# A nanobody against a fungal cyclin-dependent kinase regulatory subunit

Target, the cyclin-dependent kinases regulatory subunit from Fungi incertae sedis: MHAFILLLEIFGGKVDPGTMSHVPITQRKQLQNDILEYRDSIVYSDKYTDDYFEYRHVILPKPLAKYVLTDRLMTDEEWRGIGIQQSLGWEHYMIHAPEPHVIMFRREKNYTEKYLMMRKGKQTINVQ

Starting nanobody: QVQLVESGGGSVQPGESLRLSCQASGRSIRYFLMAWYRQAPGKQRELVARIFPNGSTIYGDSAWGRFTISRDNTRNTVYLQMTSLNVEDTAVYYCNGLAPGRGDPRRFGDYWGRGTQVTVSS

Predicted structure:
Amino acid sequence: MHAFILLLEIFGGKVDPGTMSHVPITQRKQLQNDILEYRDSIVYSDKYTDDYFEYRHVILPKPLAKYVLTDRLMTDEEWRGIGIQQSLGWEHYMIHAPEPHVIMFRREKNYTEKYLMMRKGKQTINVQ
Amino acid sequence: QVQLVESGGGSVQPGESLRLSCQASGRSIRYFLMAWYRQAPGKQRELVARIFPNGSTIYGDSAWGRFTISRDNTRNTVYLQMTSLNVEDTAVYYCNGLAPGRGDPRRFGDYWGRGTQVTVSS
Repeated sequence: MHAFILLLEIFGGKVDPGTMSHVPITQRKQLQNDILEYRDSIVYSDKYTDDYFEYRHVILPKPLAKYVLTDRLMTDEEWRGIGIQQSLGWEHYMIHAPEPHVIMFRREKNYTEKYLMMRKGKQTINVQ
Repeated sequence: QVQLVESGGGSVQPGESLRLSCQASGRSIRYFLMAWYRQAPGKQRELVARIFPNGSTIYGDSAWGRFTISRDNTRNTVYLQMTSLNVEDTAVYYCNGLAPGRGDPRRFGDYWGRGTQVTVSS
């Protein structure tokens, strides 16, 4: 299994970098450098399910984990802004304070089948 | 309500092994994120190991290579196999369970056991 980037946003020479607005302005240059150096060290788990949702967790290396919000859930733009790259529909749903570097995501069960893989050969992304 | 009860703690000599068990009751842990934490006197509680519903695992720095977390959903139990114990492993070991939301997607359960003492001394 392998992690995916949402390729539609890449193909036109555009990348959705998210936002760094939650990061103090004095730290944003360092965050950009840390993303470049450490984004390939981010671990994306295989998915797991219950009756209603599919889930995934993302394990951040220490240099990126220091930018994680610990007092509230991150928006899509915010967790993309610290270097996490995954398909649409994932929401940050839970913070477990002893493990702030483990970002816990969920989305509607069968989301990829319903919404992202609608046409083969068009913009199909194999998502985990 | 979910209860977590640890067992298997005790006193051992350096180099020996112990297996901790965490018996859950009240709900099946099939979908829970389960973990072991420990706390030595005067220190902060630290993660030892976590196991996710899909079987993937995370280990804390102090446990890496020596400890193995596993789960048996049919017995509603989580284990911590500890090998090559040393005196720095002396602590109270706690079982933790996180229950992802059901019915209300913004609610979840965070359950802790009372702990089991592990003492490593010569």

The site is a sheet face bearing target Tyr55, His57, Ile59, Val102 and Met104, flanked by loops carrying Asp46 to Tyr52 and Tyr93 to Glu99. All three CDRs and part of the framework meet it. Every structure and binding effect here is computed; none is measured.

Numbering is sequential along each chain, with no antibody scheme. Edits are always to the binder, and each design is made from and compared with the running best.

## The CDR2 turn and the CDR3 tip

Design 1 has aspartate in place of Asn54 and glutamate in place of Arg102. Asn54 hydrogen-bonds to the backbone of target Asp46 and rests on Tyr48, while Arg102 grazes target Asp51. Predicted affinity falls. No reliable pose emerges, though both edits plausibly bring negative charge too near an acidic loop.

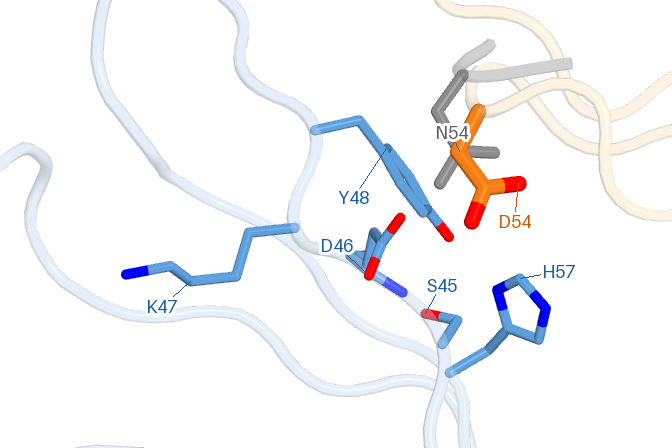
Aspartate in place of Asn54 near target Asp46 and Tyr48, with the old side chain gray, the new one orange and target residues blue. Each close-up shows one of several predicted models, with close polar atoms joined by dashes; only those that persist from model to model count as bonds in the text.

Design 2 puts tryptophan in place of both Asn54, the partner of target Asp46 and Tyr48, and Gly101, which brushes target Phe53 and Tyr55. The predicted loss is large. The binder cannot be placed with confidence; one or both positions may lack room for an indole ring.

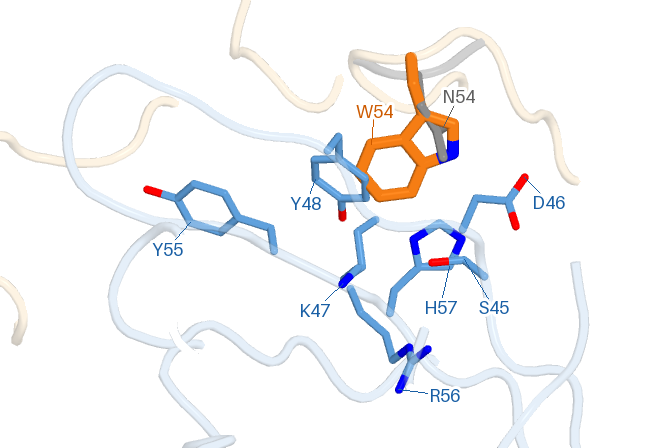
Tryptophan in place of Asn54, overlaid on the earlier pose beside target Asp46, Tyr48 and His57.

Design 3 uses aspartate in place of the same residues, Asn54 by target Asp46 and Gly101 by target Phe53 and Tyr55. It is inferior by the score, and its contacts are uncertain. Aspartate lacks asparagine's hydrogen-bond-donating amide, which may matter against the target backbone.

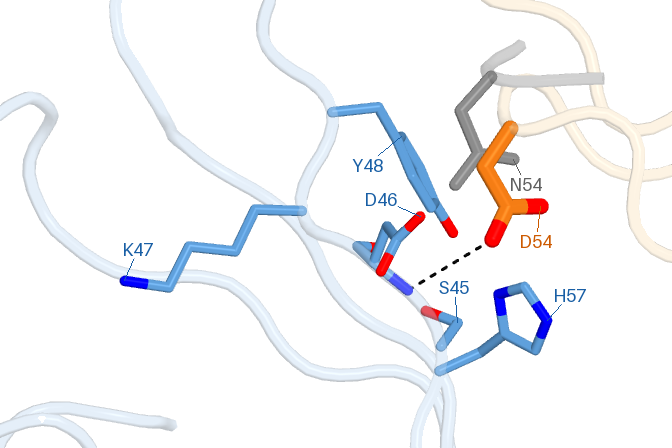
Aspartate in place of Asn54, with target Ser45 to Tyr48 and His57.

Design 4 has proline in place of Gly101 and tyrosine in place of Gly103. The first glycine skims target Phe53 and Tyr55, and the second has no lasting partner. Predicted affinity rises, and both edits enter the running best. Pro101 lies against target Tyr93 and makes a backbone hydrogen bond to target Arg106, which binder Pro105 gives up. Tyr103 only grazes that arginine. Replacing flexible glycines may help pre-shape CDR3, but neither edit can take sole credit.

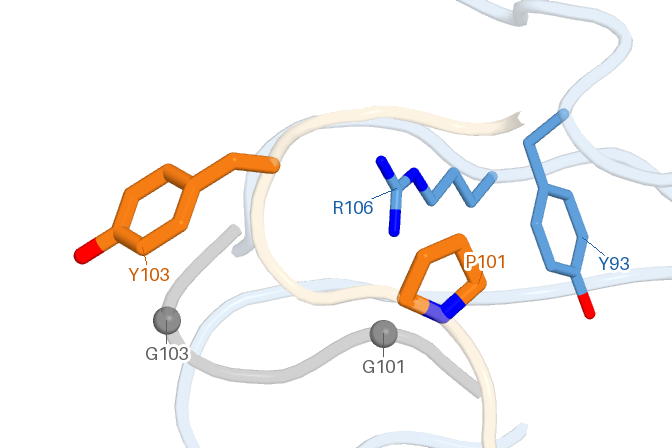
Proline in place of Gly101 and tyrosine in place of Gly103, with target Tyr93 and Arg106.

Design 5 carries glutamate in place of Arg102, which now leans on target Tyr52, and aspartate in place of Tyr103, at the fringe of target Arg106. It is far inferior by the score and yields no dependable pose. An acidic CDR3 tip may be repelled by target Asp50 and Asp51.

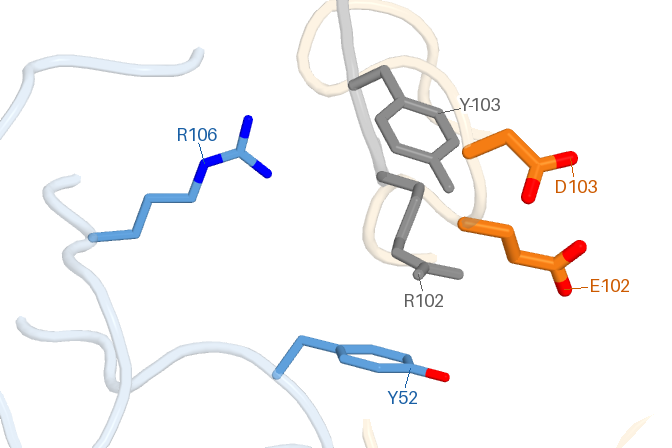
Glutamate in place of Arg102 and aspartate in place of Tyr103, with target Tyr52 and Arg106.

## The sheet face and its flanking loops

Design 6 has arginine in place of Ser56, a CDR2 residue in faint contact with target His57. Predicted affinity falls sharply. The pose is unresolved, but this lone edit suggests that a long, charged side chain fits poorly against this strand.

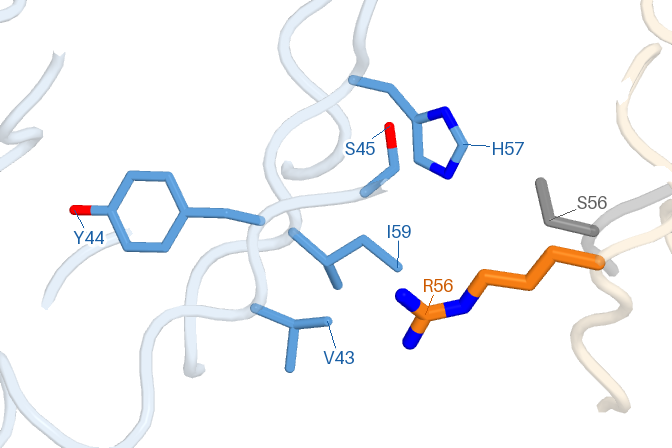
Arginine in place of Ser56, near target Tyr44, His57 and Ile59.

Design 7 combines alanine in place of Leu33, in CDR1, with methionine in place of Phe108, in CDR3. The old residues contact target Met104 and Met94, respectively. The result is a predicted gain, and this becomes the running best. Ala33 has no persistent contact, Met108 still meets target Met94, and binder Ser56 gains a hydrogen bond to target His57. A smaller residue at 33 may let CDR2 settle against the sheet, although this design alone cannot separate the edits.

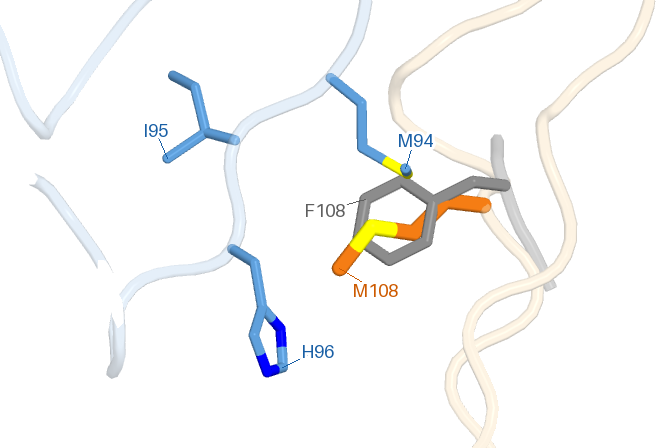
Methionine in place of Phe108, with target Met94, Ile95 and His96.

Design 8 has arginine in place of Tyr31, which covers target Thr49 and Asp50, and valine in place of Ile58, which meets target Ile59 and Val102. A predicted loss follows. Arg31 hydrogen-bonds to the backbone of target Thr49 and stays on Asp50, while Val58 keeps its predecessor's partners. Binder Phe52 and Pro100 even add contacts with target Val102 and Tyr93, respectively, so the contacts do not explain the loss.

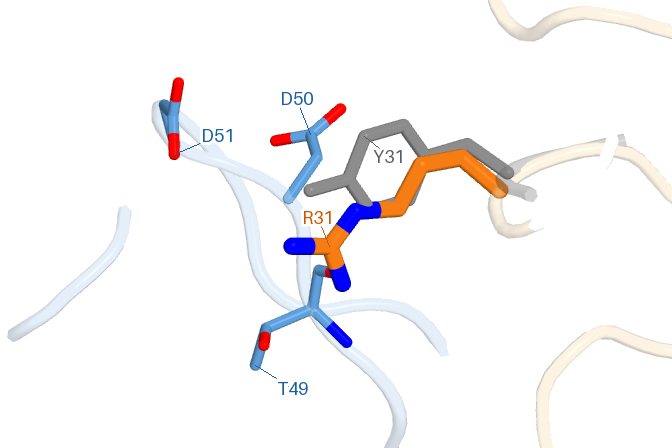
Arginine in place of Tyr31, beside target Thr49, Asp50 and Asp51.

Design 9 puts asparagine in place of Pro53, which sits on target Tyr48, and tyrosine in place of Arg102, which both leans on and hydrogen-bonds to target Tyr52. By the score it is far inferior. With no trustworthy pose, a loosened CDR2 turn and the loss of arginine's interactions both remain possible causes.

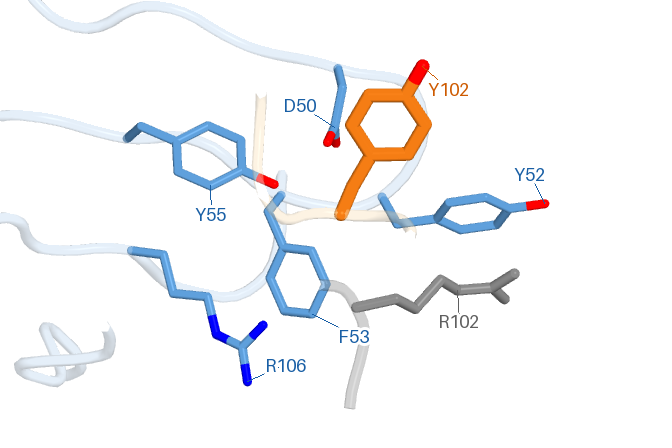
Tyrosine in place of Arg102, among target Asp50, Tyr52, Phe53 and Arg106.

Design 10 has tyrosine in place of Arg50 and valine in place of Phe52, both in CDR2. Arg50 forms a salt bridge with target Glu99 and a hydrogen bond with His96; Phe52 lies against target Tyr48 and His57. Predicted affinity falls steeply, and the binder's position is uncertain. Tyrosine cannot supply the positive charge, and valine probably cannot fill the ring's space.

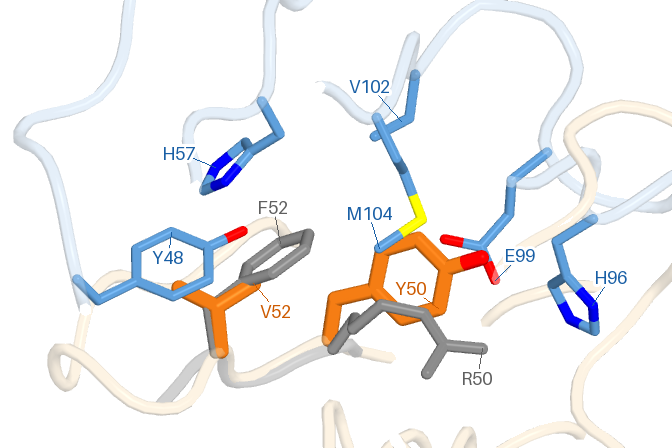
Tyrosine in place of Arg50 and valine in place of Phe52, overlaid on the earlier pose with target Tyr48, His57, His96 and Glu99.

Design 11 pairs glycine in place of Arg50, the partner of target His96 and Glu99, with arginine in place of Tyr103, which brushes target Arg106. This brings a large predicted loss and no credible pose. As in design 10, removing the salt bridge is a likely cause, though repulsion from target Arg106 could contribute.

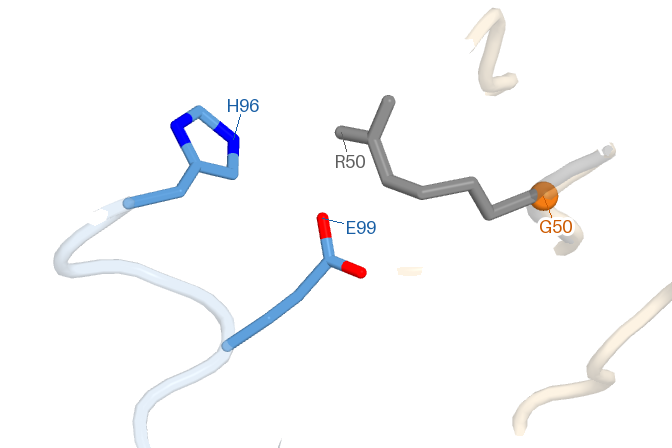
Glycine in place of Arg50, overlaid on the earlier pose with target His96 and Glu99.

## Along CDR3 and the neighbouring CDRs

Design 12 has leucine in place of Pro105, which at this stage rests on target Leu73. It is inferior by the score. Leu105 finds no stable partner, and binder Arg102 loses its hold on target Tyr52, although binder Tyr103 picks up target Phe53. These knock-on changes suggest that the proline shapes the loop for its neighbours.

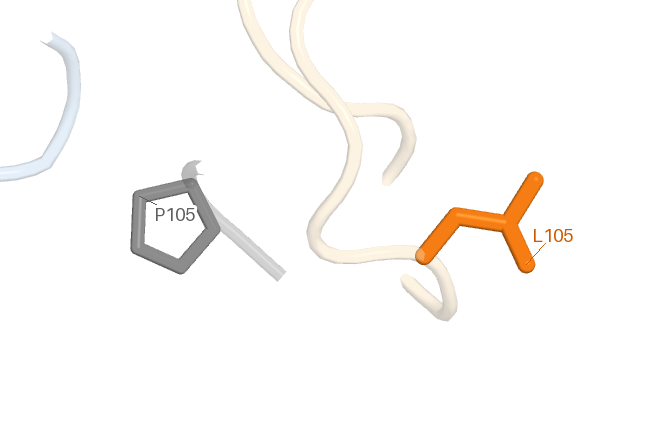
Leucine in place of Pro105, with the old binder overlaid on the new pose and no target residue near enough to draw.

Design 13 uses isoleucine in place of Pro101, which engages target Tyr93 and Arg106, and histidine in place of Asp110, which skims target His96. Predicted affinity falls a long way. The binder adopts a different pose, with Ile101 lacking a steady partner and His110 against target Tyr48. Losing proline's backbone constraint may be responsible, but the histidine could also drive the shift.

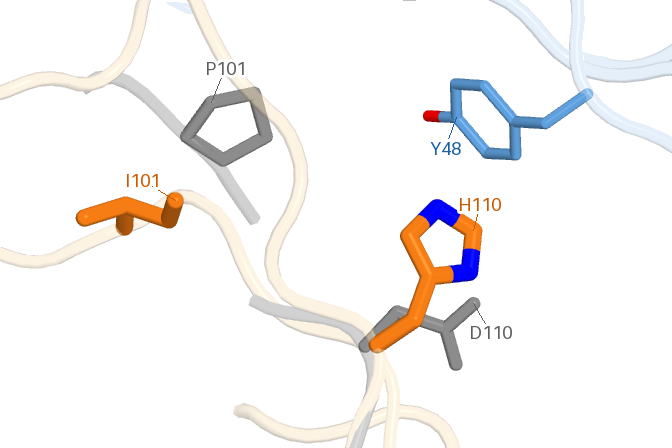
Isoleucine in place of Pro101 and histidine in place of Asp110, with target Tyr48 and the old binder overlaid on the new pose.

Design 14 has serine in place of Asn96, in light contact with target His96, and tyrosine in place of Pro100, which presses on target Tyr55. The outcome is a large predicted loss, with no reliable placement. A compact proline suits an aromatic face, and tyrosine may crowd it or alter the loop.

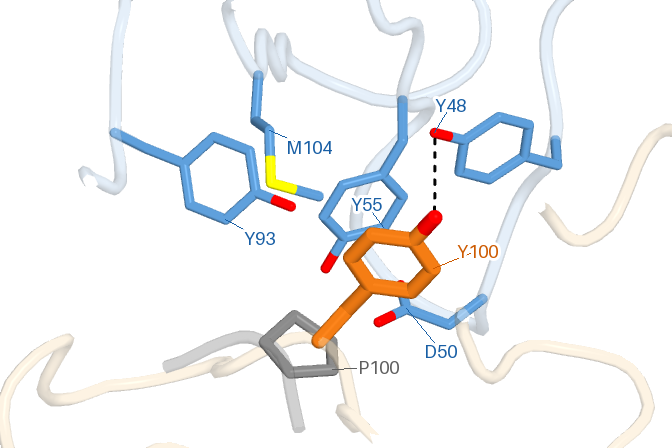
Tyrosine in place of Pro100, among target Tyr48, Tyr55, Tyr93 and Met104.

Design 15 puts valine in place of Tyr31, over target Thr49 and Asp50, and serine in place of Asp110, at the edge of target His96. It proves far inferior by the score. Val31 retains only target Asp50, and Ser110 remains marginal. Binder Ile58 loses target Val102, while binder Arg30, Phe52 and Pro100 gain contacts. Together with design 8, this hints that the target loop prefers a broad ring at binder position 31, though neither design isolates it.

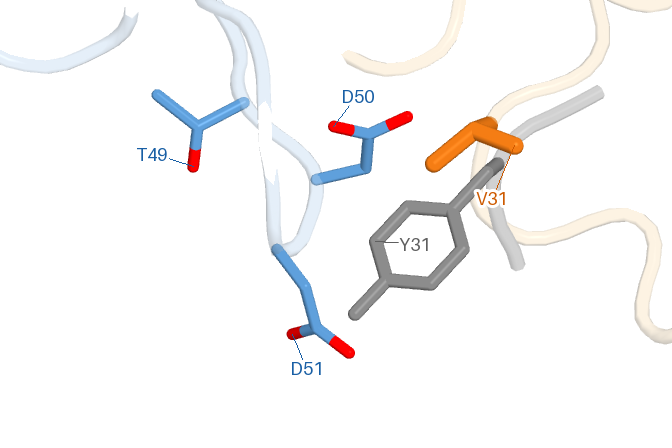
Valine in place of Tyr31, beside target Thr49, Asp50 and Asp51.

Design 16 carries glutamate in place of Phe52, which contacts target Tyr48 and His57, and asparagine in place of Pro105, which contacts target Leu73. Predicted affinity falls heavily. The new contacts cannot be established, but burying a carboxylate where a ring sat is probably costly, and CDR3 may also lose shape.

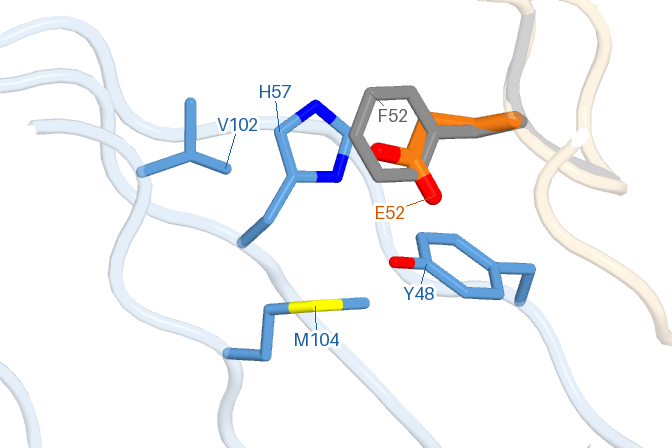
Glutamate in place of Phe52, overlaid on the earlier pose with target Tyr48, His57, Val102 and Met104.

Design 17 has phenylalanine in place of Met108, returning the starting residue to the spot against target Met94. It is superior by the score and is carried forward. Phe108 keeps that partner, binder Pro105 adds target Tyr93, and framework Tyr37 trades its hydrogen bond to target His96 for packing. The rigid ring probably offers target Met94 a better surface than a flexible chain does.

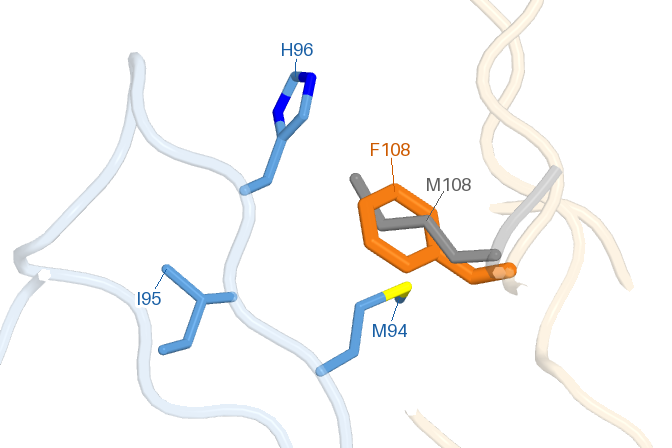
Phenylalanine in place of Met108, with target Met94, Ile95 and His96.

## The whole interface

Design 17 is the overall best, far superior to the start by the score, and its predicted interface is confident. It carries alanine in place of Leu33, proline in place of Gly101 and tyrosine in place of Gly103. Only Ala33 separates it from design 4, so that edit accounts for the predicted gain between them.

Final nanobody: QVQLVESGGGSVQPGESLRLSCQASGRSIRYFAMAWYRQAPGKQRELVARIFPNGSTIYGDSAWGRFTISRDNTRNTVYLQMTSLNVEDTAVYYCNGLAPPRYDPRRFGDYWGRGTQVTVSS

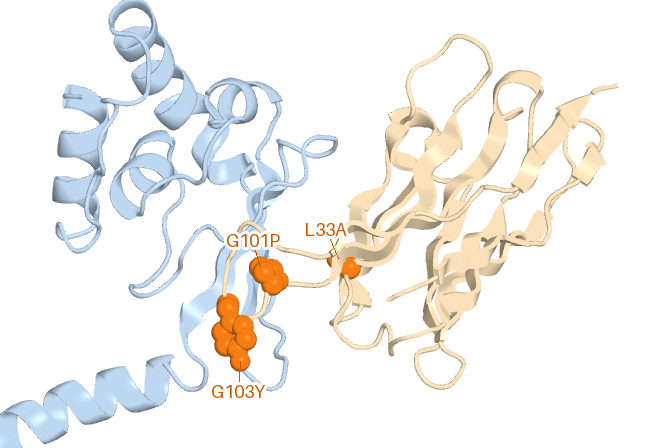
The final complex, with the target pale blue, the binder pale orange and side chains that differ from the start as orange spheres.

The predictions favor a hydrophobic centre with specific polar contacts around it. In CDR2, that means aromatic Phe52 on target Tyr48, His57 and Met104, and aliphatic Ile58 on target Ile59 and Val102. Binder Pro53 lies on target Tyr48, while small, polar Asn54 and Ser56 hydrogen-bond to the target's Asp46 backbone and His57. Positively charged binder Arg50 and framework Tyr37 hold target His96 and Glu99, and framework Asp61 pairs with target Lys62.

In CDR3, the predictions favor prolines at 100, 101 and 105 against target Tyr55, Tyr93 and Leu73, arginine at 102 against target Tyr52, and hydrophobic Leu98 and Phe108 on target Met94. In CDR1, they favor tyrosine at 31 and a small side chain at 33.

They disfavor removing binder Arg50, Phe52 or the interface prolines, adding bulk at 54, 56 or 100, and placing acids at 54 or 101 to 103. Most of these cautions rest on paired edits; the evidence is most direct at binder positions 33, 56, 105 and 108.